Interviewer: What is the target, and where does the binder sit?

Designer: It is a bacterial transcriptional regulator of the ArsR family. A 93-residue helical minibinder lies across a site made mostly of helices, with a few strand residues. All the structures and effects here are computed predictions, judged at the interface, not measurements.

Interviewer: The target sequence is: MVNQYEDNLNEIFHALSDPTRREIVYMMAQKERTVSELAEPFDMSLAAISKHIKVLERANLVERNVRGRTHICRLNAASLSQVSEWLRFYERFWSNRFDPLEKELIKAQKKEH

The starting binder is: HKLSFKERIKAFLKNFNPDSVKALLKGFAELIKKNKERYKKIFSEKVGPKDAEDIIDFLQKIAEEKAKNISEEEAKEYEKKVKKLYKRLLKLQ

Folding the sequences together gives this model.
């Protein structure tokens, strides 16, 4: 059970260990992009870029939607929450410190009063 | 006054809404910023020191960028996916 959770995180960190893939993810954080748009700033073949995108898809960092003939790639921002929770989980063995993320959630709740 | 891991997940699920999504992303970026050296050290054991540094710096950058430009519709989808993820985490515990 815990192994499957940790295996997904390891896949995320493996996917982000490559600087090209990090740049691809950053471009998608700005807005949705086609595979062609993702390839434009790189001196690489479309096939090479598609291979990077497949690694990101396996890590669940990228989602691909087909609209007609066009493949639109976007960042799966929910995967960032998975990393955040893993960091907080392991931090319990280090310090048991107050969590800034919890603090932000509490502030959001109080705004409605 | 600290909430346990399970209590934080349950409170998150109960109160999470699309308006909270920017706060979540900002909170994640601040979590990394405040703990950057510690997180780099933790991940050096999994991916090596250079990659750990690059990945941790990148996670802060991407969380900040996404917090700036997440749309209301994207935030609603984020909410659904994060709730599903957190419900799975509760089952693992």
């Amino acid at each position: 059970m815990v192994n499957q959770y940790e295996d997904n995180l390891n896949e995320i960190f493996h996917a982000l260990s490559d600087p090209t893939r990090r740049e691809i993810v950053y471009m998608m954080a700005q807005k949705e992009r086609t595979v062609s748009e993702l390839a434009e700033p790189f001196d690489m073949s479309l096939a090479a870029i598609s291979k990077h995108i497949k690694v990101l898809e396996r890590a669940n960092l990228v989602e691909r939607n087909v609209r007609g003939r066009t493949h639109i790639c976007r960042l799966n921002a929910a995967s960032l929450s998975q990393v955040s929770e893993w960091l907080r989980f392991y931090e319990r063995f280090w310090s048991n410190r107050f969590d800034p993320l919890e603090k932000e959630l509490i502030k959001a709740q109080k705004k409605e009063h | 006054h600290k909430l346990s891991f399970k209590e934080r997940i349950k409170a998150f699920l109960k109160n999470f809404n699309p308006d909270s999504v920017k706060a979540l992303l900002k909170g994640f970026a601040e979590l990394i910023k405040k703990n950057k050296e510690r997180y780099k050290k933790i991940f050096s054991e999994k991916v090596g020191p250079k990659d750990a540094e690059d990945i941790i710096d990148f996670l802060q950058k991407i969380a900040e960028e996404k917090a700036k430009n997440i749309s209301e519709e994207e935030a609603k989808e984020y909410e659904k996916k994060v709730k599903k993820l957190y419900k799975r985490l509760l089952k693992l515990q």

Each trial mutates the best binder so far, the parent. Does R88H tend to improve or spoil binding?

Designer: It is predicted to do neither. Binder R88, in helix 4, has no consistent target contact, and the histidine cannot be placed reliably, so the structure says little. Arginine stays.

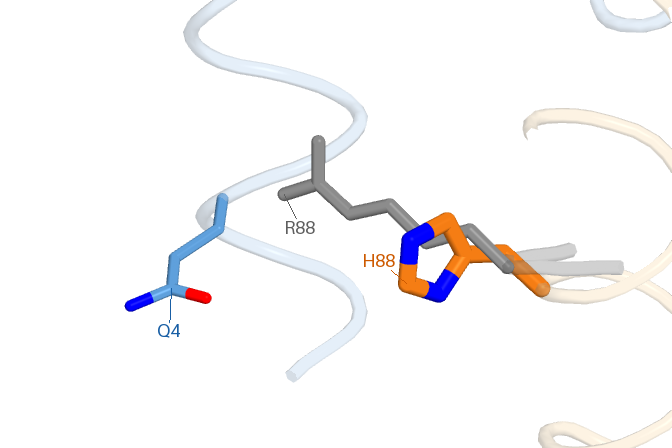
R88H overlaid on the parent's pose near target Q4, with the old side chain gray, the new one orange and target residues blue. Here and below, any dashes link polar atoms that lie close in one sampled model; a bond that most other predictions lack is treated as absent in the text.

Interviewer: What happens to binding in the Y78I variant?

Designer: Predicted binding stays put, so the parent stands. This helix 4 tyrosine rests against target A77 and A78 and hydrogen-bonds to target S81. Isoleucine keeps only the A77 contact, suggesting the others add little here.

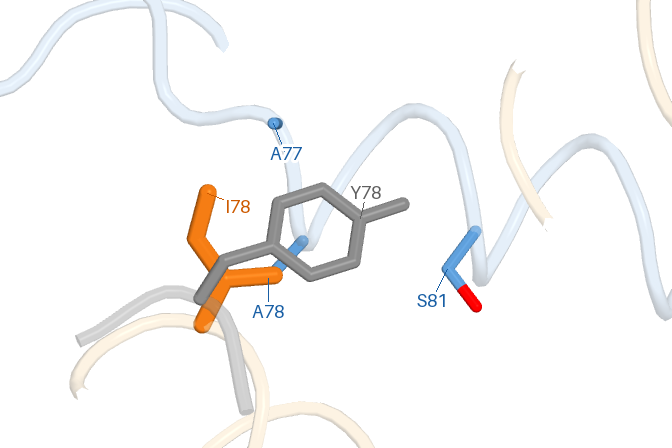
Y78I beside target A77, A78 and S81.

Interviewer: Does K66D compromise binding relative to the parent?

Designer: Yes, in the prediction, so it is dropped. The lysine in helix 3 lies against target A29 and L75. Aspartate's placement is uncertain, but it probably lacks the reach and hydrocarbon length to cover those nonpolar residues.

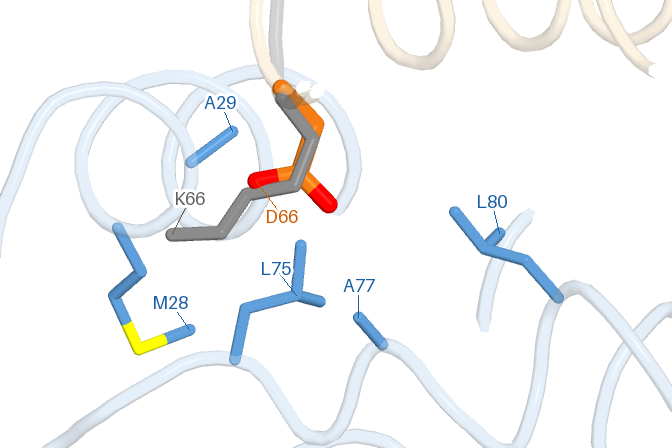
K66D overlaid on the parent's pose, with target M28, A29, L75, A77 and L80.

Interviewer: Before I put L3P on the order sheet, does it hurt binding?

Designer: No, it is predicted to be essentially neutral. Binder L3 sits in a loop with no lasting hold on the target, so there may be little to lose, although the proline's position is unclear. Leucine remains.

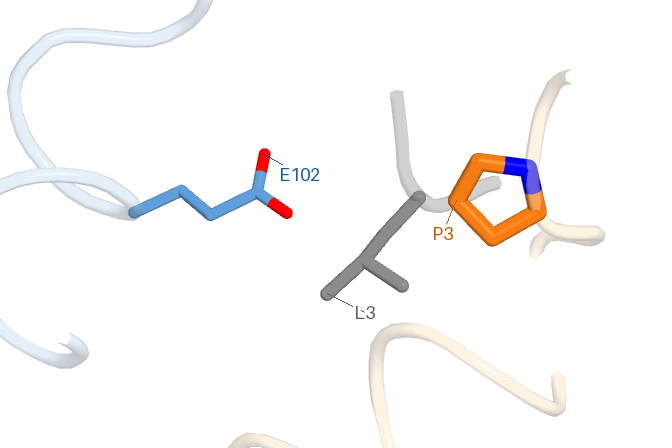
L3P overlaid on the parent's pose, near target E102.

Interviewer: Would R38E bind more weakly than the parent, or more strongly?

Designer: Roughly equally, as modelled, and it is not kept. The helix 2 arginine forms a salt bridge with target E91 but sits near the positive target R97. Glutamate only grazes target W94. Losing an attraction and a repulsion together may even out.

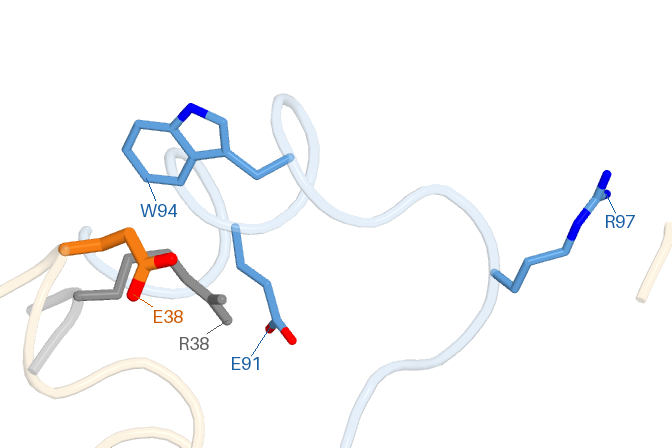
R38E with target E91, W94 and R97.

Interviewer: How would you describe the impact of A63F?

Designer: Positive, by prediction, and it becomes the parent. Alanine in helix 3 hardly reaches target L80, whereas phenylalanine presses against target L80, S81 and S84. The ring probably fills spare room along that helix. Binder F28 also changes partners, from target L80 and V83 to S81 and E85.

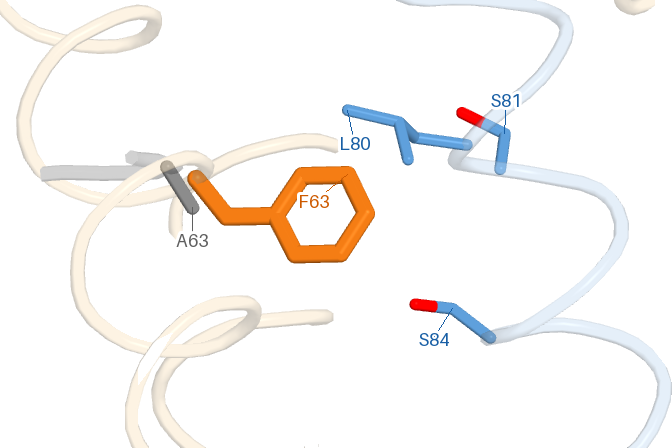
A63F with target L80, S81 and S84.

Interviewer: Does N17K tend to help or harm binding?

Designer: Seemingly neither, in the model. Neither asparagine nor lysine engages the target steadily from this loop. Binder L89 loses contact with target E85 at no apparent cost, and the parent is unchanged.

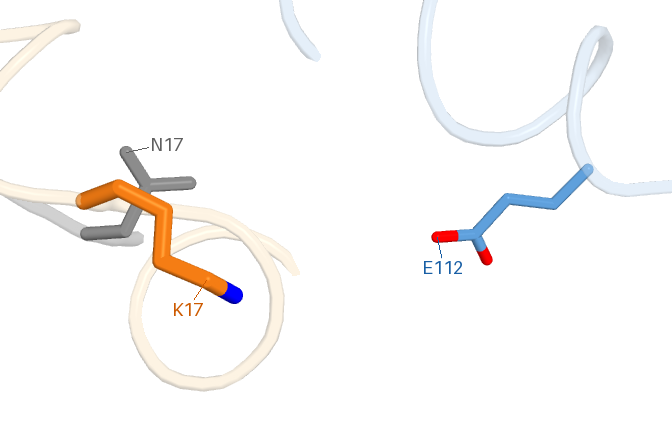
N17K with target E112.

Interviewer: What happens to binding with F5E?

Designer: It is predicted to go up, and the mutation is carried forward. Phenylalanine in helix 1 leans on target F89 and R92. Glutamate instead makes salt bridges with target R88 and R92. Pairing with these arginines apparently outweighs both the lost ring and the like charge of nearby target E85.

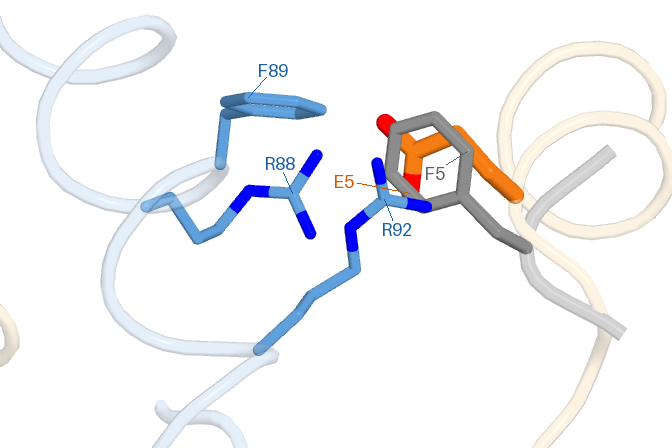
F5E with target R88, F89 and R92.

Interviewer: Does E77W compromise binding?

Designer: Yes, computed binding weakens, so glutamate stays. From helix 4 it forms a salt bridge with target R74. Tryptophan spreads over target E63, R74, L75 and N76, but broader contact with this largely polar patch seems a poor exchange for the charge pair.

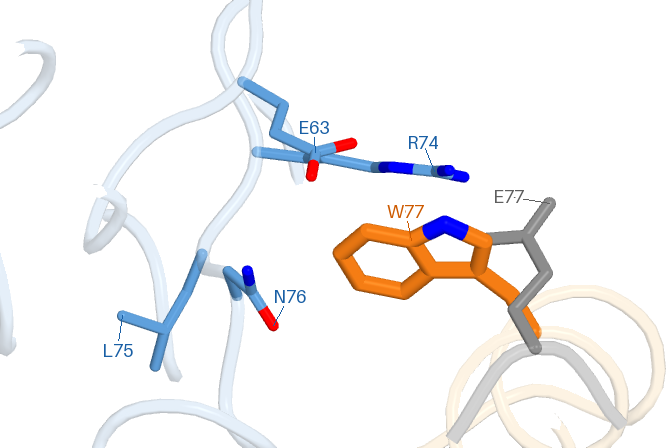
E77W with target E63, R74, L75 and N76.

Interviewer: Before I order K61W, does it hurt binding?

Designer: Yes, predicted binding suffers badly, and it is rejected. The helix 3 lysine lies against target Y26. A rigid, bulky ring may not fit where that flexible chain does, but without a dependable pose for tryptophan, that is conjecture.

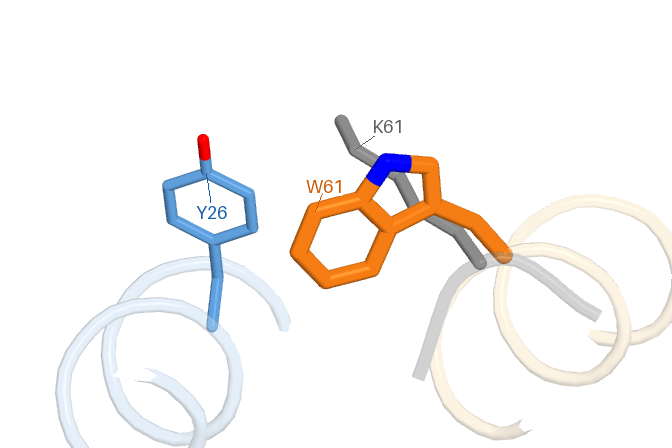
K61W beside target Y26.

Interviewer: Would E5P bind more weakly or more strongly?

Designer: More weakly, the prediction says, so glutamate is retained. Proline gives up the salt bridges to target R88 and R92 and just brushes target F89. That supports the idea that negative charge matters here, although binder K66 also loses contacts.

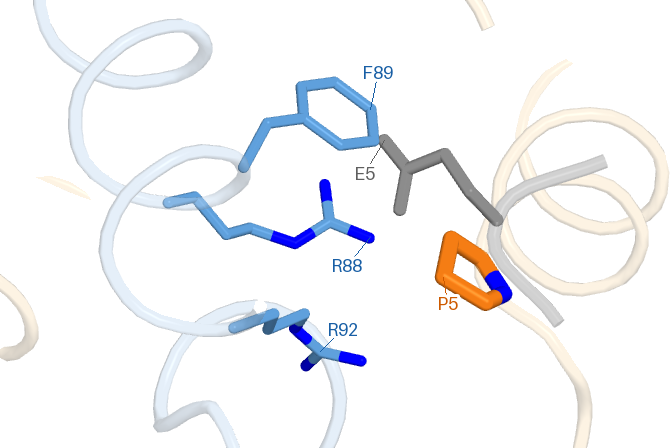
E5P with target R88, F89 and R92.

Interviewer: How would you describe the impact of F28Q?

Designer: Positive, as computed, and it joins the parent. By now this helix 2 phenylalanine touches target S81, S84 and L101. Glutamine stays against target S84 and adds a hydrogen bond to target S81. An amide plausibly suits these serines better, since it can pair with their hydroxyls.

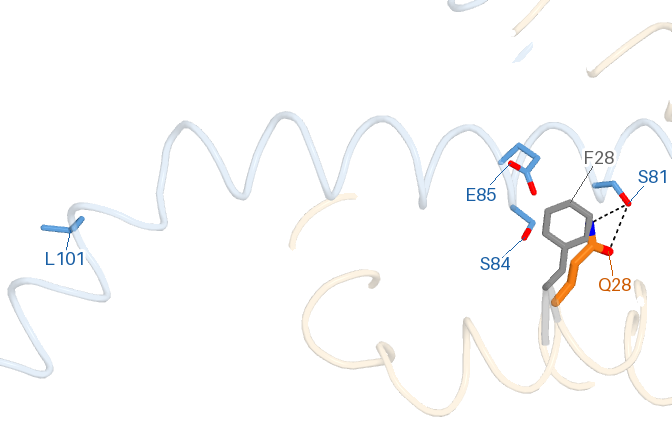
F28Q with target S81, S84, E85 and L101.

Interviewer: Does Y86N tend to improve or spoil binding?

Designer: It is predicted to spoil it severely, so tyrosine stays. From helix 4, the tyrosine both rests on target E85 and hydrogen-bonds to it. Asparagine, presumably too short, makes no stable contact, and the salt bridge from binder R8 to that same glutamate disappears too.

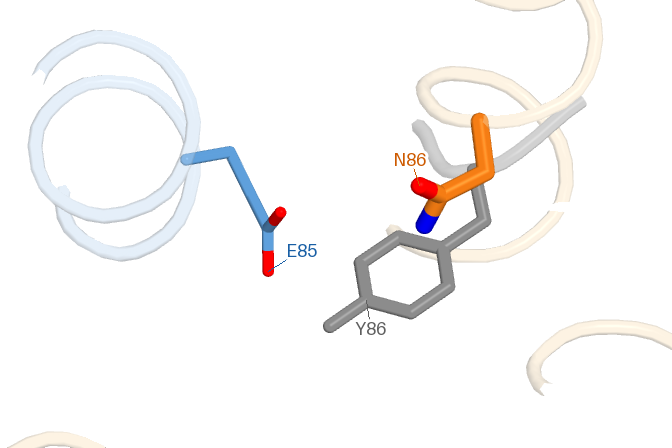
Y86N beside target E85.

Interviewer: What happens to binding with E74D?

Designer: It goes down in the model, and the mutation is dropped. The helix 4 glutamate only skims target R74, while aspartate forms a salt bridge with it. That looks like a gain, so the contacts do not explain the result.

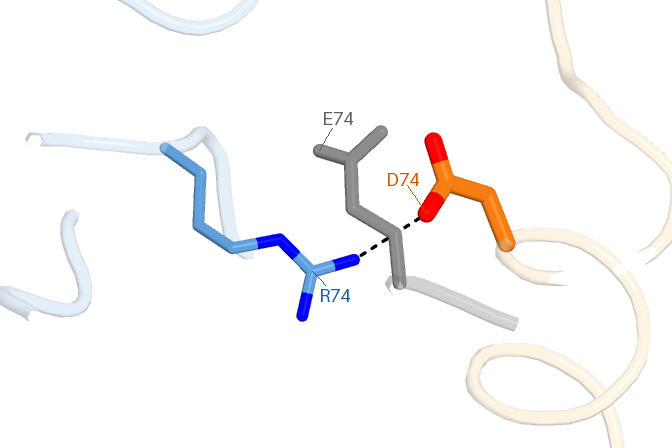
E74D beside target R74.

Interviewer: Does I55S compromise binding relative to the parent?

Designer: Yes, the predicted loss is large, and isoleucine remains. It nestles against target L16 and S17 from helix 3, while serine scarcely reaches either. Binder F43 also loses contact with target W86. A small polar group probably leaves this hydrophobic region underfilled.

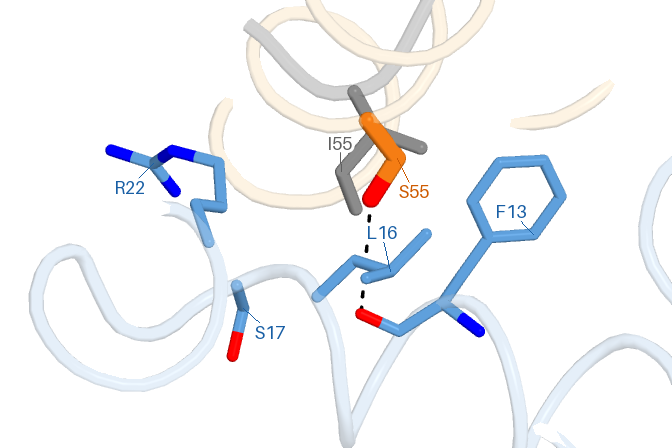
I55S with target F13, L16, S17 and R22.

Interviewer: Before F43L goes on the order sheet, does it hurt binding?

Designer: No, it is expected to help, and it is kept. Phenylalanine in helix 2 contacts target F13 and W86, while leucine touches only the former. Elsewhere, binder E5, R38 and D51 gain contacts with target F89, E91 and S17 respectively, and binder I55 leaves that serine. Perhaps the smaller side chain lets the surfaces settle together differently.

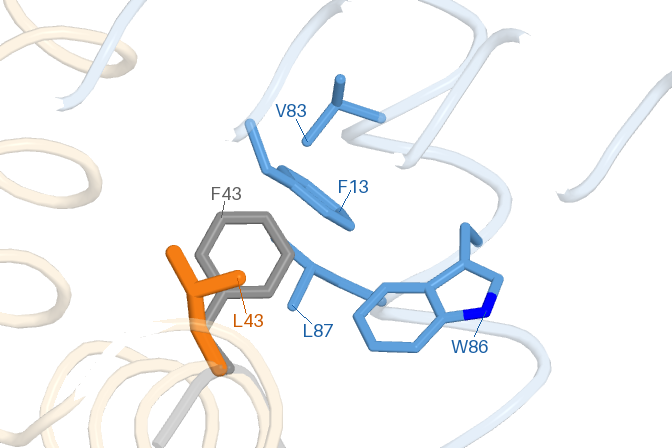
F43L with target F13, V83, W86 and L87.

Interviewer: Would L24Y bind more weakly than the parent, or more strongly?

Designer: More strongly, by prediction, so it is adopted. Leucine in helix 2 has no regular target partner, whereas tyrosine hydrogen-bonds to target E85, probably thanks to its longer reach and hydroxyl tip. Binder Q28 also gains a hydrogen bond to target S84.

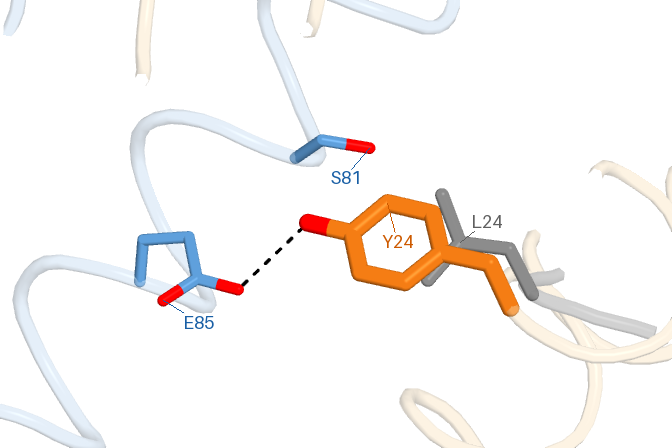
L24Y with target S81 and E85.

Interviewer: Which design ranks best overall?

Designer: The one carrying F5E+L24Y+F28Q+F43L+A63F. It is predicted to bind far better than the start, and its interface is modelled with confidence. Its sequence is: HKLSEKERIKAFLKNFNPDSVKAYLKGQAELIKKNKERYKKILSEKVGPKDAEDIIDFLQKIFEEKAKNISEEEAKEYEKKVKKLYKRLLKLQ

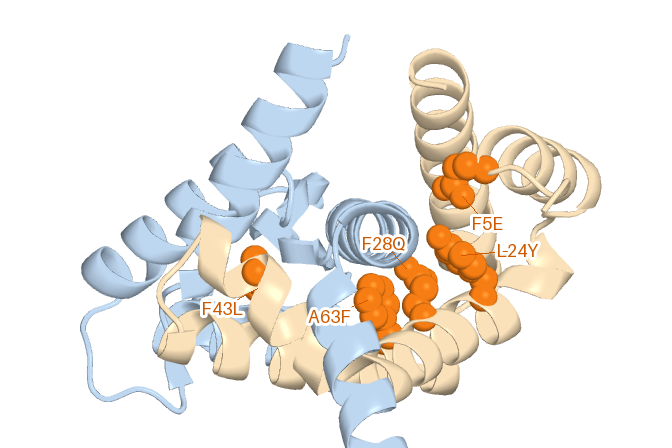
The final complex, with the target pale blue, the binder pale orange and the side chains that differ from the start as orange spheres.

Interviewer: What does this target want from a binder?

Designer: The predictions favor nonpolar side chains sized to their sites: binder I55 against target L16, binder F63 against target L80, and leucine rather than phenylalanine at binder position 43, beside target F13. Around target S81, S84 and E85, they favor hydrogen-bonding groups with enough reach, namely binder Q28, Y24 and Y86. They also favor glutamate at binder position 5, facing target R88 and R92, and at position 77, facing target R74. The lysines at binder positions 61 and 66 appear useful for lying along target Y26 and A29.

Interviewer: And what should a design avoid?

Designer: The largest predicted losses come from shrinking binder I55 or Y86 to small polar residues, or putting tryptophan at position 61. Giving up the salt bridges at positions 5 or 77 also costs, as does aspartate at 66 or 74. Extra contact alone is no guarantee: the predictions favor side chains whose size, charge and polarity match the patch they face.